User: An arginine on a loop of the target sits between glutamates of this 80-residue minibinder. The target is flagellar assembly factor FliW from a Vulcanimicrobiota bacterium, possibly just one domain.

Target: MNEVSVQSMPESTTIEFPRFGSSTFSPTDIFAFDWGLPGFPALHRWVALTLDTQPNFVWLQSLDDLNVAIPTADPYALFDDYAPRIPAYAVASLAIADPTDFATLCVVIVSANAEEMSMNLFAPILLNLKTRRGRQVPLDGSSYSVRTPMPRKASAGESVAPQGG

Starting binder: PGFKSKENIDYAKTFLKYPELRGFAEELLRILNSEMNNEEVFEEVKELYIKFKKEFRDSKDPAVKKFLKFLIFLLYFGSN

In silico complex, binder last:
């Protein structure tokens, strides 16, 4: 994501990120995580960055600690039967009312071997794309795993390929 | 509002114009206009969603992506 997707805005800001270099964004690009993320309860401001070399991954980059970035991916693009029930409190807290105004991301757990990566399907991150609020939501009582093996193509950072039969 | 809100039914109808999606959109509308309770509707929408993903796994059609996102929206918010 080297091209700014928004038109010129009065308060656009360029920041040099340790992992991603220079990126330009506006205040309307910032996601507010009022509850932070597990392990980062004090980091409330995040932006979503995509790299051309990793098109299947979305990096959640903290603006409160520039050394913190979390790789995520769309669980619905990777898992055909992912269909969690989202608790009502989480739905209400994000105020998502329109089918086009949300996104779902799950944390990718990187291993020494990139082909052995896993995904936290137990605690999806829900984003309201209109209000720019985000929240990680543990699915207590579900059978989803915090370490679900990713399909091989997705863990290599390339487009998803059909799996051999 | 829940699964059977006017907003959801109207939005589902907008997919009838796409020949590839028409069968799925008609089935969704049957579910949303039914007398099924919320639990039954959730399970029927989930089943439709799984079938939809299998059929359109490799599609890059924007209409397919919008319909998929709508099914996910219903699974998240329809019971609330």
């Amino acid at each position: 994501m080297n091209e700014v997707s928004v038109q010129s805005m009065p308060e656009s800001t360029t920041i040099e990120f340790p992992r991603f270099g220079s990126s330009t964004f506006s205040p309307t690009d910032i996601f507010a995580f009022d509850w932070g993320l597990p392990g980062f309860p004090a980091l409330h401001r995040w932006v979503a960055l995509t790299l051309d070399t990793q098109p299947n991954f979305v990096w959640l980059q903290s603006l409160d600690d520039l050394n913190v970035a979390i790789p995520t991916a769309d669980p619905y693009a990777l898992f055909d039967d992912y269909a969690p029930r989202i608790p009502a409190y989480a739905v209400a807290s994000l105020a998502i009312a329109d089918p086009t105004d949300f996104a779902t991301l799950c944390v990718v757990i990187v291993s020494a071997n990139a082909e052995e990566m896993s995904m936290n399907l137990f605690a999806p991150i829900l984003l309201n794309l209109k209000t720019r609020r985000g929240r990680q939501v543990p699915l207590d009582g579900s059978s989803y795993s915090v370490r679900t093996p990713m399909p091989r193509k997705a863990s290599a950072g390339e487009s998803v390929a059909p799996q051999g039969g | 509002p829940g699964f059977k809100s006017k907003e959801n039914i109207d939005y589902a109808k907008t997919f009838l114009k796409y020949p590839e999606l028409r069968g799925f959109a008609e089935e969704l509308l049957r579910i949303l206009n039914s007398e099924m309770n919320n639990e039954e509707v959730f399970e029927e929408v989930k089943e439709l969603y799984i079938k939809f993903k299998k059929e359109f796994r490799d599609s890059k059609d924007p209409a397919v992506k919008k319909f998929l996102k709508f099914l996910i929206f219903l699974l998240y918010f329809g019971s609330n």

What holds them together?

Reply: That arginine, the target's Arg85, forms salt bridges with binder Glu39 and Glu43 on helix 3. The binder's helix 4 covers a largely nonpolar patch including target Ile86, Pro99 and Phe102. All structures and outcomes here are computed predictions, and no binding has been measured.

User: What does the first trial, binder serine 79 to aspartate, do?

Reply: It is predicted to be tolerated. This loop serine has no stable contact, while aspartate forms a salt bridge with target Arg85. The bridge brings no apparent gain, so serine stays.

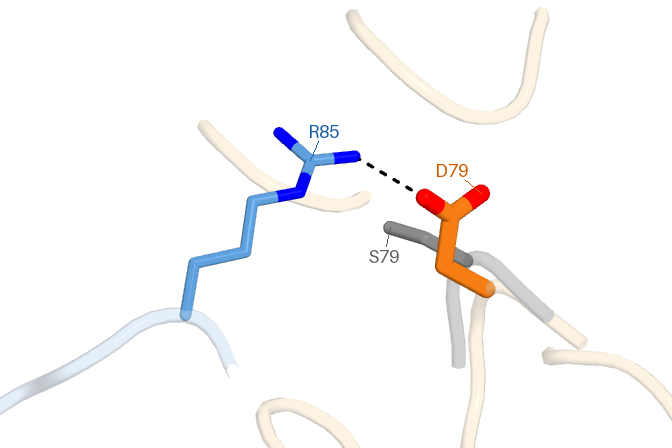
Serine 79 to aspartate by target Arg85, with the old side chain gray, the new orange and target residues blue. Here and below, any dashes link polar atoms that lie close in one sampled model; a bond that most other predictions lack is treated as absent in the text.

User: And isoleucine 50 to aspartate?

Reply: It underperforms in silico and is dropped. On helix 3, isoleucine grazes target Asp80 and Asp81, and aspartate grazes only Asp80. A negative charge beside those acids is probably unfavorable.

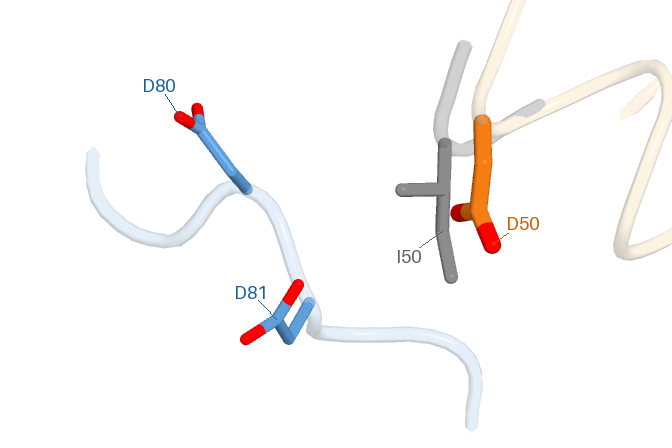
Isoleucine 50 to aspartate, with target Asp80 and Asp81.

User: What about phenylalanine 73 to leucine?

Reply: That swap is expected to reduce affinity sharply. The helix 4 ring lies against target Ile96, Ala97, Asp98, Pro99 and Phe102. Leucine loses Ile96 and Ala97, suggesting it is too small to fill this surface. Phenylalanine stays.

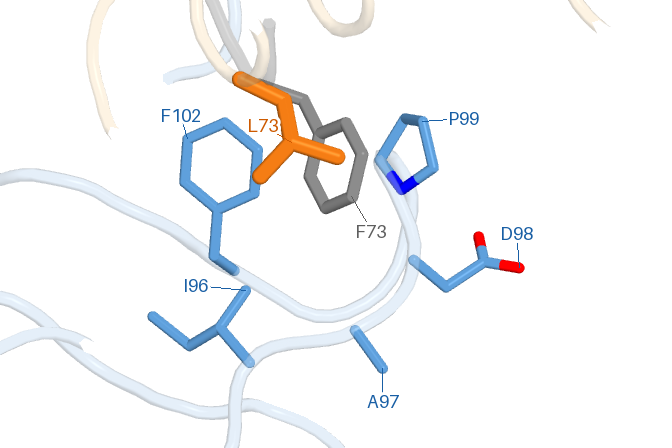
Phenylalanine 73 to leucine, with target Ile96, Ala97, Pro99 and Phe102.

User: Lysine 46 to methionine?

Reply: The result is a poorer predicted binder, so lysine remains. Both side chains reach from helix 3 to target Ala83, leaving the decline unexplained.

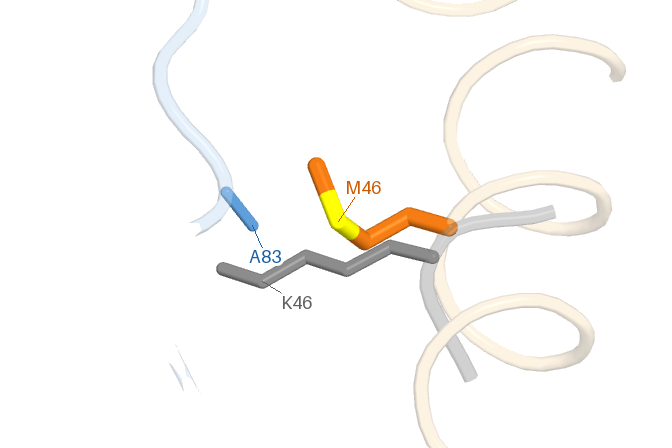
Lysine 46 to methionine, with target Ala83.

User: How does isoleucine 72 to leucine fare?

Reply: It is predicted to weaken binding and is discarded. Either helix 4 residue touches target Tyr76 and Phe102, but with leucine, binder Tyr49 loses its contact with target Tyr76 and its hydrogen bond to the target's Tyr82 backbone. The different branching may disturb neighboring packing.

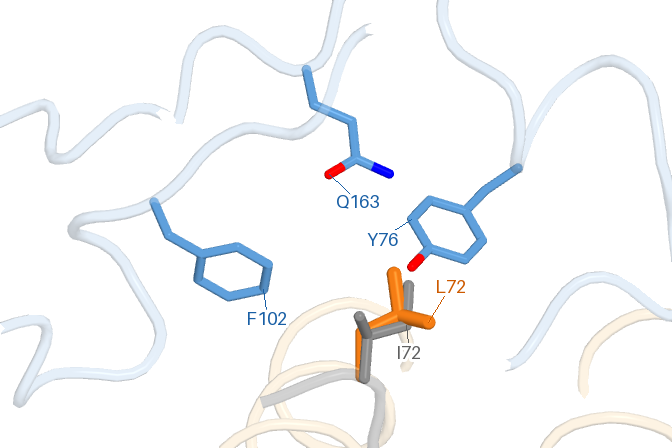
Isoleucine 72 to leucine, with target Tyr76 and Phe102.

User: And tyrosine 49 to phenylalanine?

Reply: This outperforms the start in silico and becomes the running best. The helix 3 ring still rests on target Tyr76 and Ala83, and binder Asn80 now reaches target Val91. Removing the hydroxyl gives up the hydrogen bond to the target's Tyr82 backbone, which perhaps never repaid the cost of shedding water.

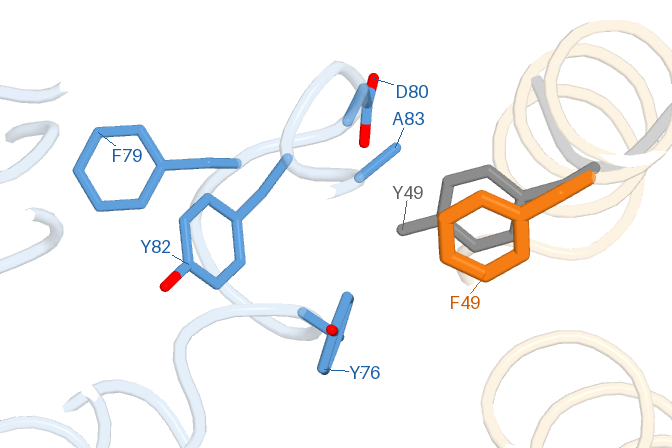
Tyrosine 49 to phenylalanine, with target Tyr76, Tyr82 and Ala83.

User: What happens with the binder's tyrosine 76 to glutamate?

Reply: It is predicted to strengthen binding and joins Phe49 in the running best. The helix 4 tyrosine hydrogen-bonds to the target's Tyr76 and Thr104 and lies against its Tyr76, Ile86, Phe102 and Leu126. Glutamate keeps those hydrogen bonds, nestles against target Pro84, Ile86 and Thr104, and adds a backbone-to-backbone hydrogen bond with Ile86.

Elsewhere, binder Lys53 gains a salt bridge with target Asp80 and binder Phe77 meets target Ile86, while some contacts lapse, including binder Phe73 with target Ile96. A slimmer polar side chain may let the helix settle more snugly.

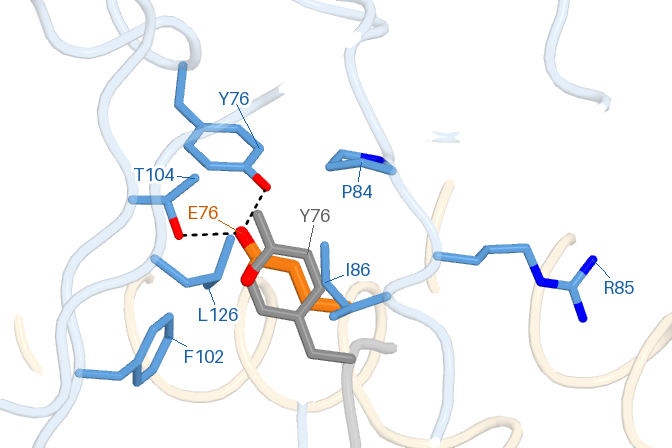
Binder tyrosine 76 to glutamate, with target Tyr76, Pro84, Ile86 and Thr104.

User: Lysine 69 to histidine?

Reply: Predicted binding is about unchanged, and lysine stays. Both helix 4 residues touch target Phe102 and hydrogen-bond to its backbone, so a full positive charge seems unnecessary.

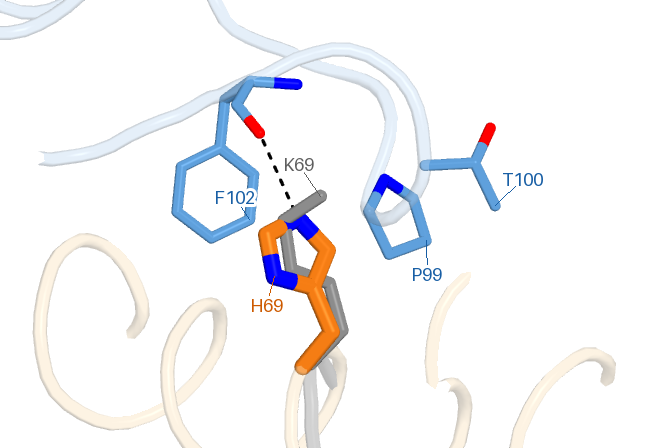
Lysine 69 to histidine, with target Pro99, Thr100 and Phe102.

User: What about lysine 51 to arginine?

Reply: The swap is neutral in silico and is not kept. Neither side chain at this helix 3 position makes a lasting contact with the target.

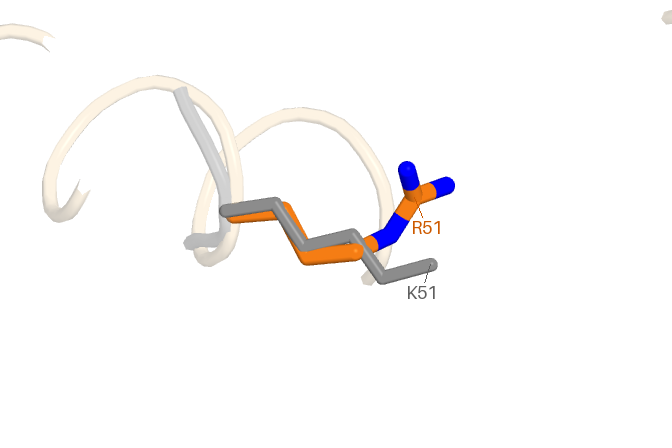
Lysine 51 to arginine, with no target residue near enough to draw.

User: And lysine 69 to glutamine?

Reply: It is predicted to be tolerated. Glutamine preserves lysine's contacts with target Phe102 and adds a hydrogen bond to the target's Pro99 backbone. As with histidine, another donor seems to serve equally well, and the running best stands.

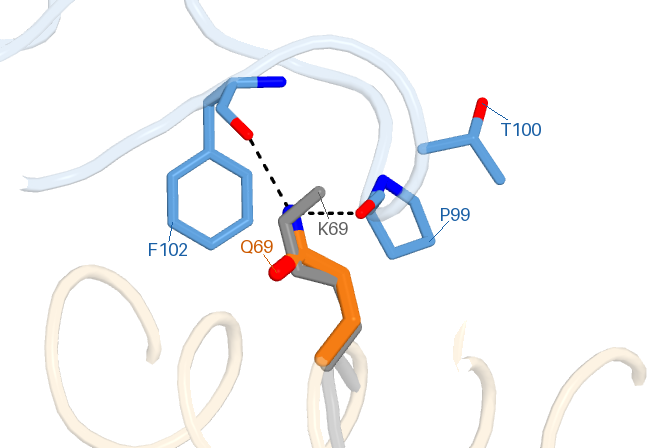
Lysine 69 to glutamine, with target Pro99, Thr100 and Phe102.

User: Asparagine 38 to aspartate?

Reply: Expected affinity hardly moves, so asparagine remains. Both helix 3 residues only brush target Arg85, probably too lightly for the new charge to matter.

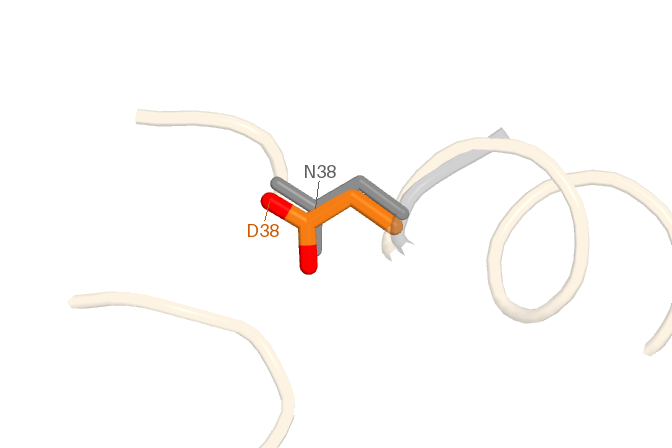
Asparagine 38 to aspartate, with no target residue near enough to draw.

User: How does the trial of lysine 46 to tyrosine go?

Reply: It matches the running best in silico and is not adopted. Tyrosine, like lysine in this design, leans on target Asp81 and Ala83, though binder Phe42 loses target Ala83. Charge alone therefore seems unlikely to explain methionine's result, although that trial used the starting design.

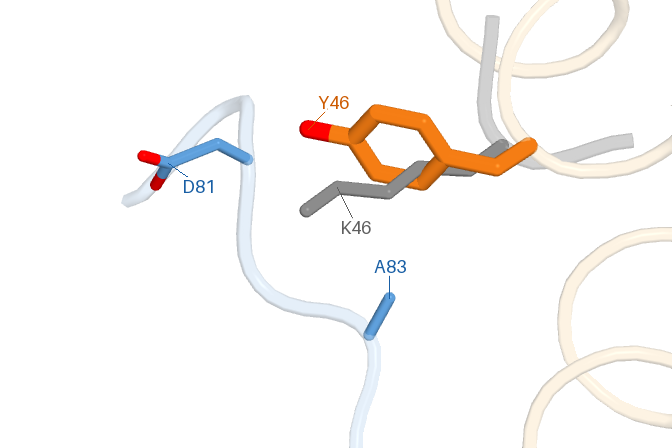
Lysine 46 to tyrosine, with target Asp81 and Ala83.

User: Phenylalanine 70 to valine?

Reply: This is a comparable predicted binder, and phenylalanine stays. Valine still meets target Pro99 from helix 4, while binder Tyr11 and Lys69 gain hydrogen bonds to target Asp98 and the Pro99 backbone, respectively. A ring appears dispensable here.

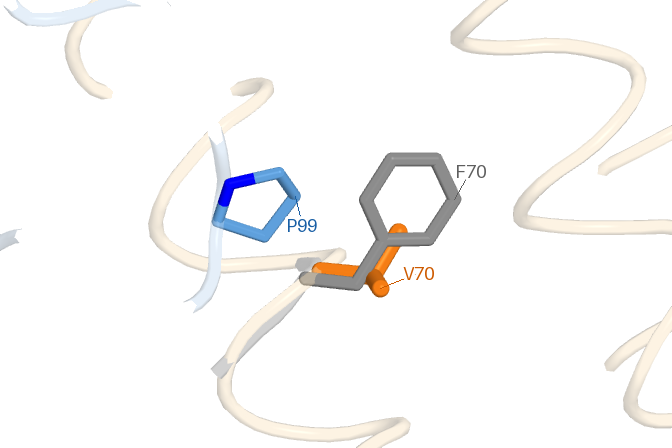
Phenylalanine 70 to valine, with target Pro99.

User: And lysine 53 to arginine?

Reply: No real change in affinity is expected. From helix 3, both form a salt bridge with target Asp80 and hydrogen-bond to the backbone of target Tyr76 and Phe79. Arginine also bonds to the Asp80 backbone, without evident benefit, so lysine is retained.

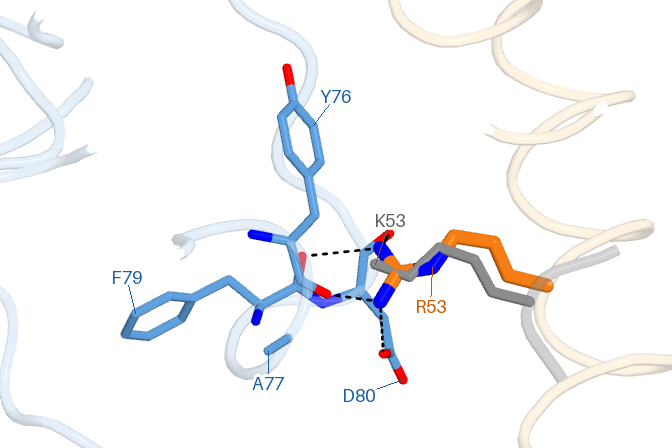
Lysine 53 to arginine, with target Tyr76, Phe79 and Asp80.

User: What does binder glutamate 76 to valine do?

Reply: It is predicted to be severely damaging, and glutamate stays. Valine touches only target Ile86, losing the backbone bond there and the hydrogen bonds to target Tyr76 and Thr104. Binder Lys53 also loses its salt bridge. Tyrosine and glutamate both reach those target hydroxyls, so length and a polar tip probably matter.

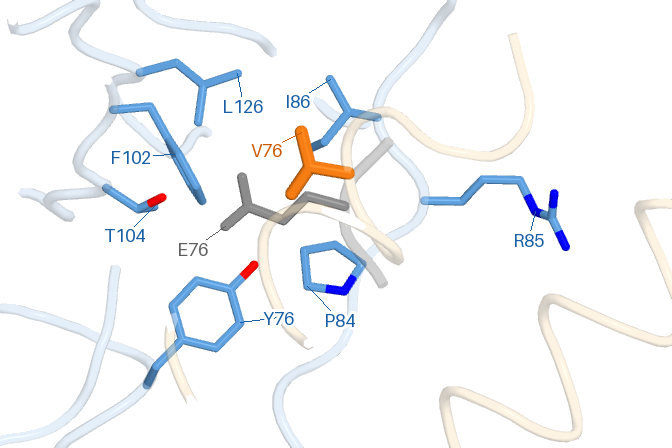
Binder glutamate 76 to valine, with target Tyr76, Pro84, Ile86 and Thr104.

User: Arginine 57 to lysine?

Reply: It performs about equally in silico and is not carried forward. The loop arginine forms a salt bridge with target Asp80, whereas lysine holds no consistent contact. That bridge seems to contribute little, perhaps because binder Lys53 already pairs with the same acid.

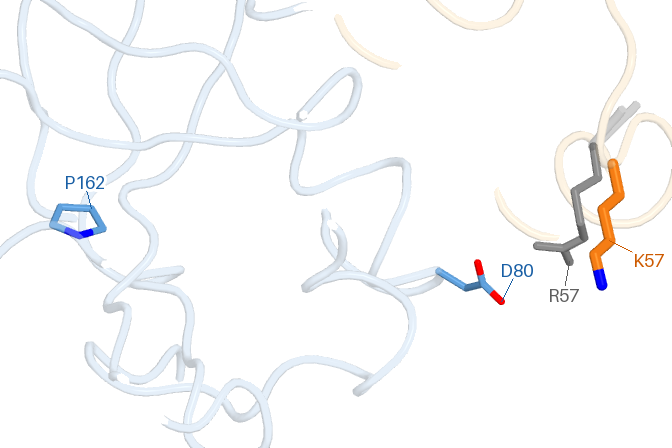
Arginine 57 to lysine, with target Asp80.

User: Which design is best overall?

Reply: The one combining tyrosine 49 to phenylalanine with tyrosine 76 to glutamate. It is a far better predicted binder than the start, with a confidently modelled interface.

Final binder: PGFKSKENIDYAKTFLKYPELRGFAEELLRILNSEMNNEEVFEEVKELFIKFKKEFRDSKDPAVKKFLKFLIFLLEFGSN

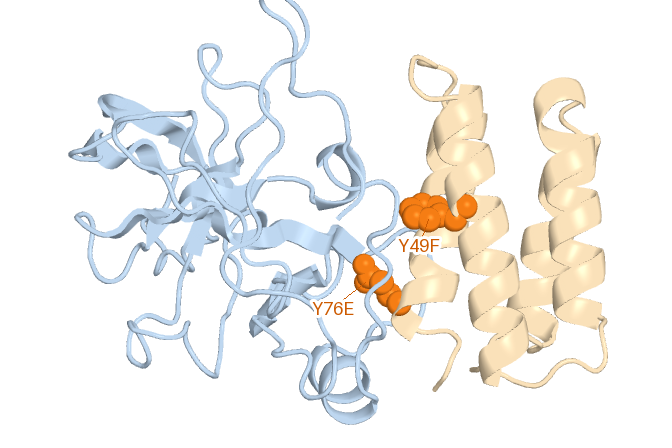
The whole final complex, with the target pale blue, the binder pale orange and the changed side chains as orange spheres.

User: What does this target want from a binder?

Reply: The predictions favor a polar anchor amid nonpolar packing. Binder Glu76 supplies the anchor, hydrogen-bonding to target Tyr76 and Thr104. Around it, they favor a large ring at binder position 73 over target Pro99 and Phe102, isoleucine at 72, and phenylalanine at 49 against target Tyr76. Binder Phe77 covers target Ile86, Val91 and Leu126, and binder Glu39 pairs with target Arg85, though neither is varied here.

Binder position 53 accepts either lysine or arginine facing target Asp80, and 69 accepts several hydrogen-bond donors. Extra polar contacts at the edges bring no predicted gain. The models disfavor aspartate at binder position 50, methionine at 46, leucine at 72 and, most strongly, shrinking 73 to leucine or 76 to valine.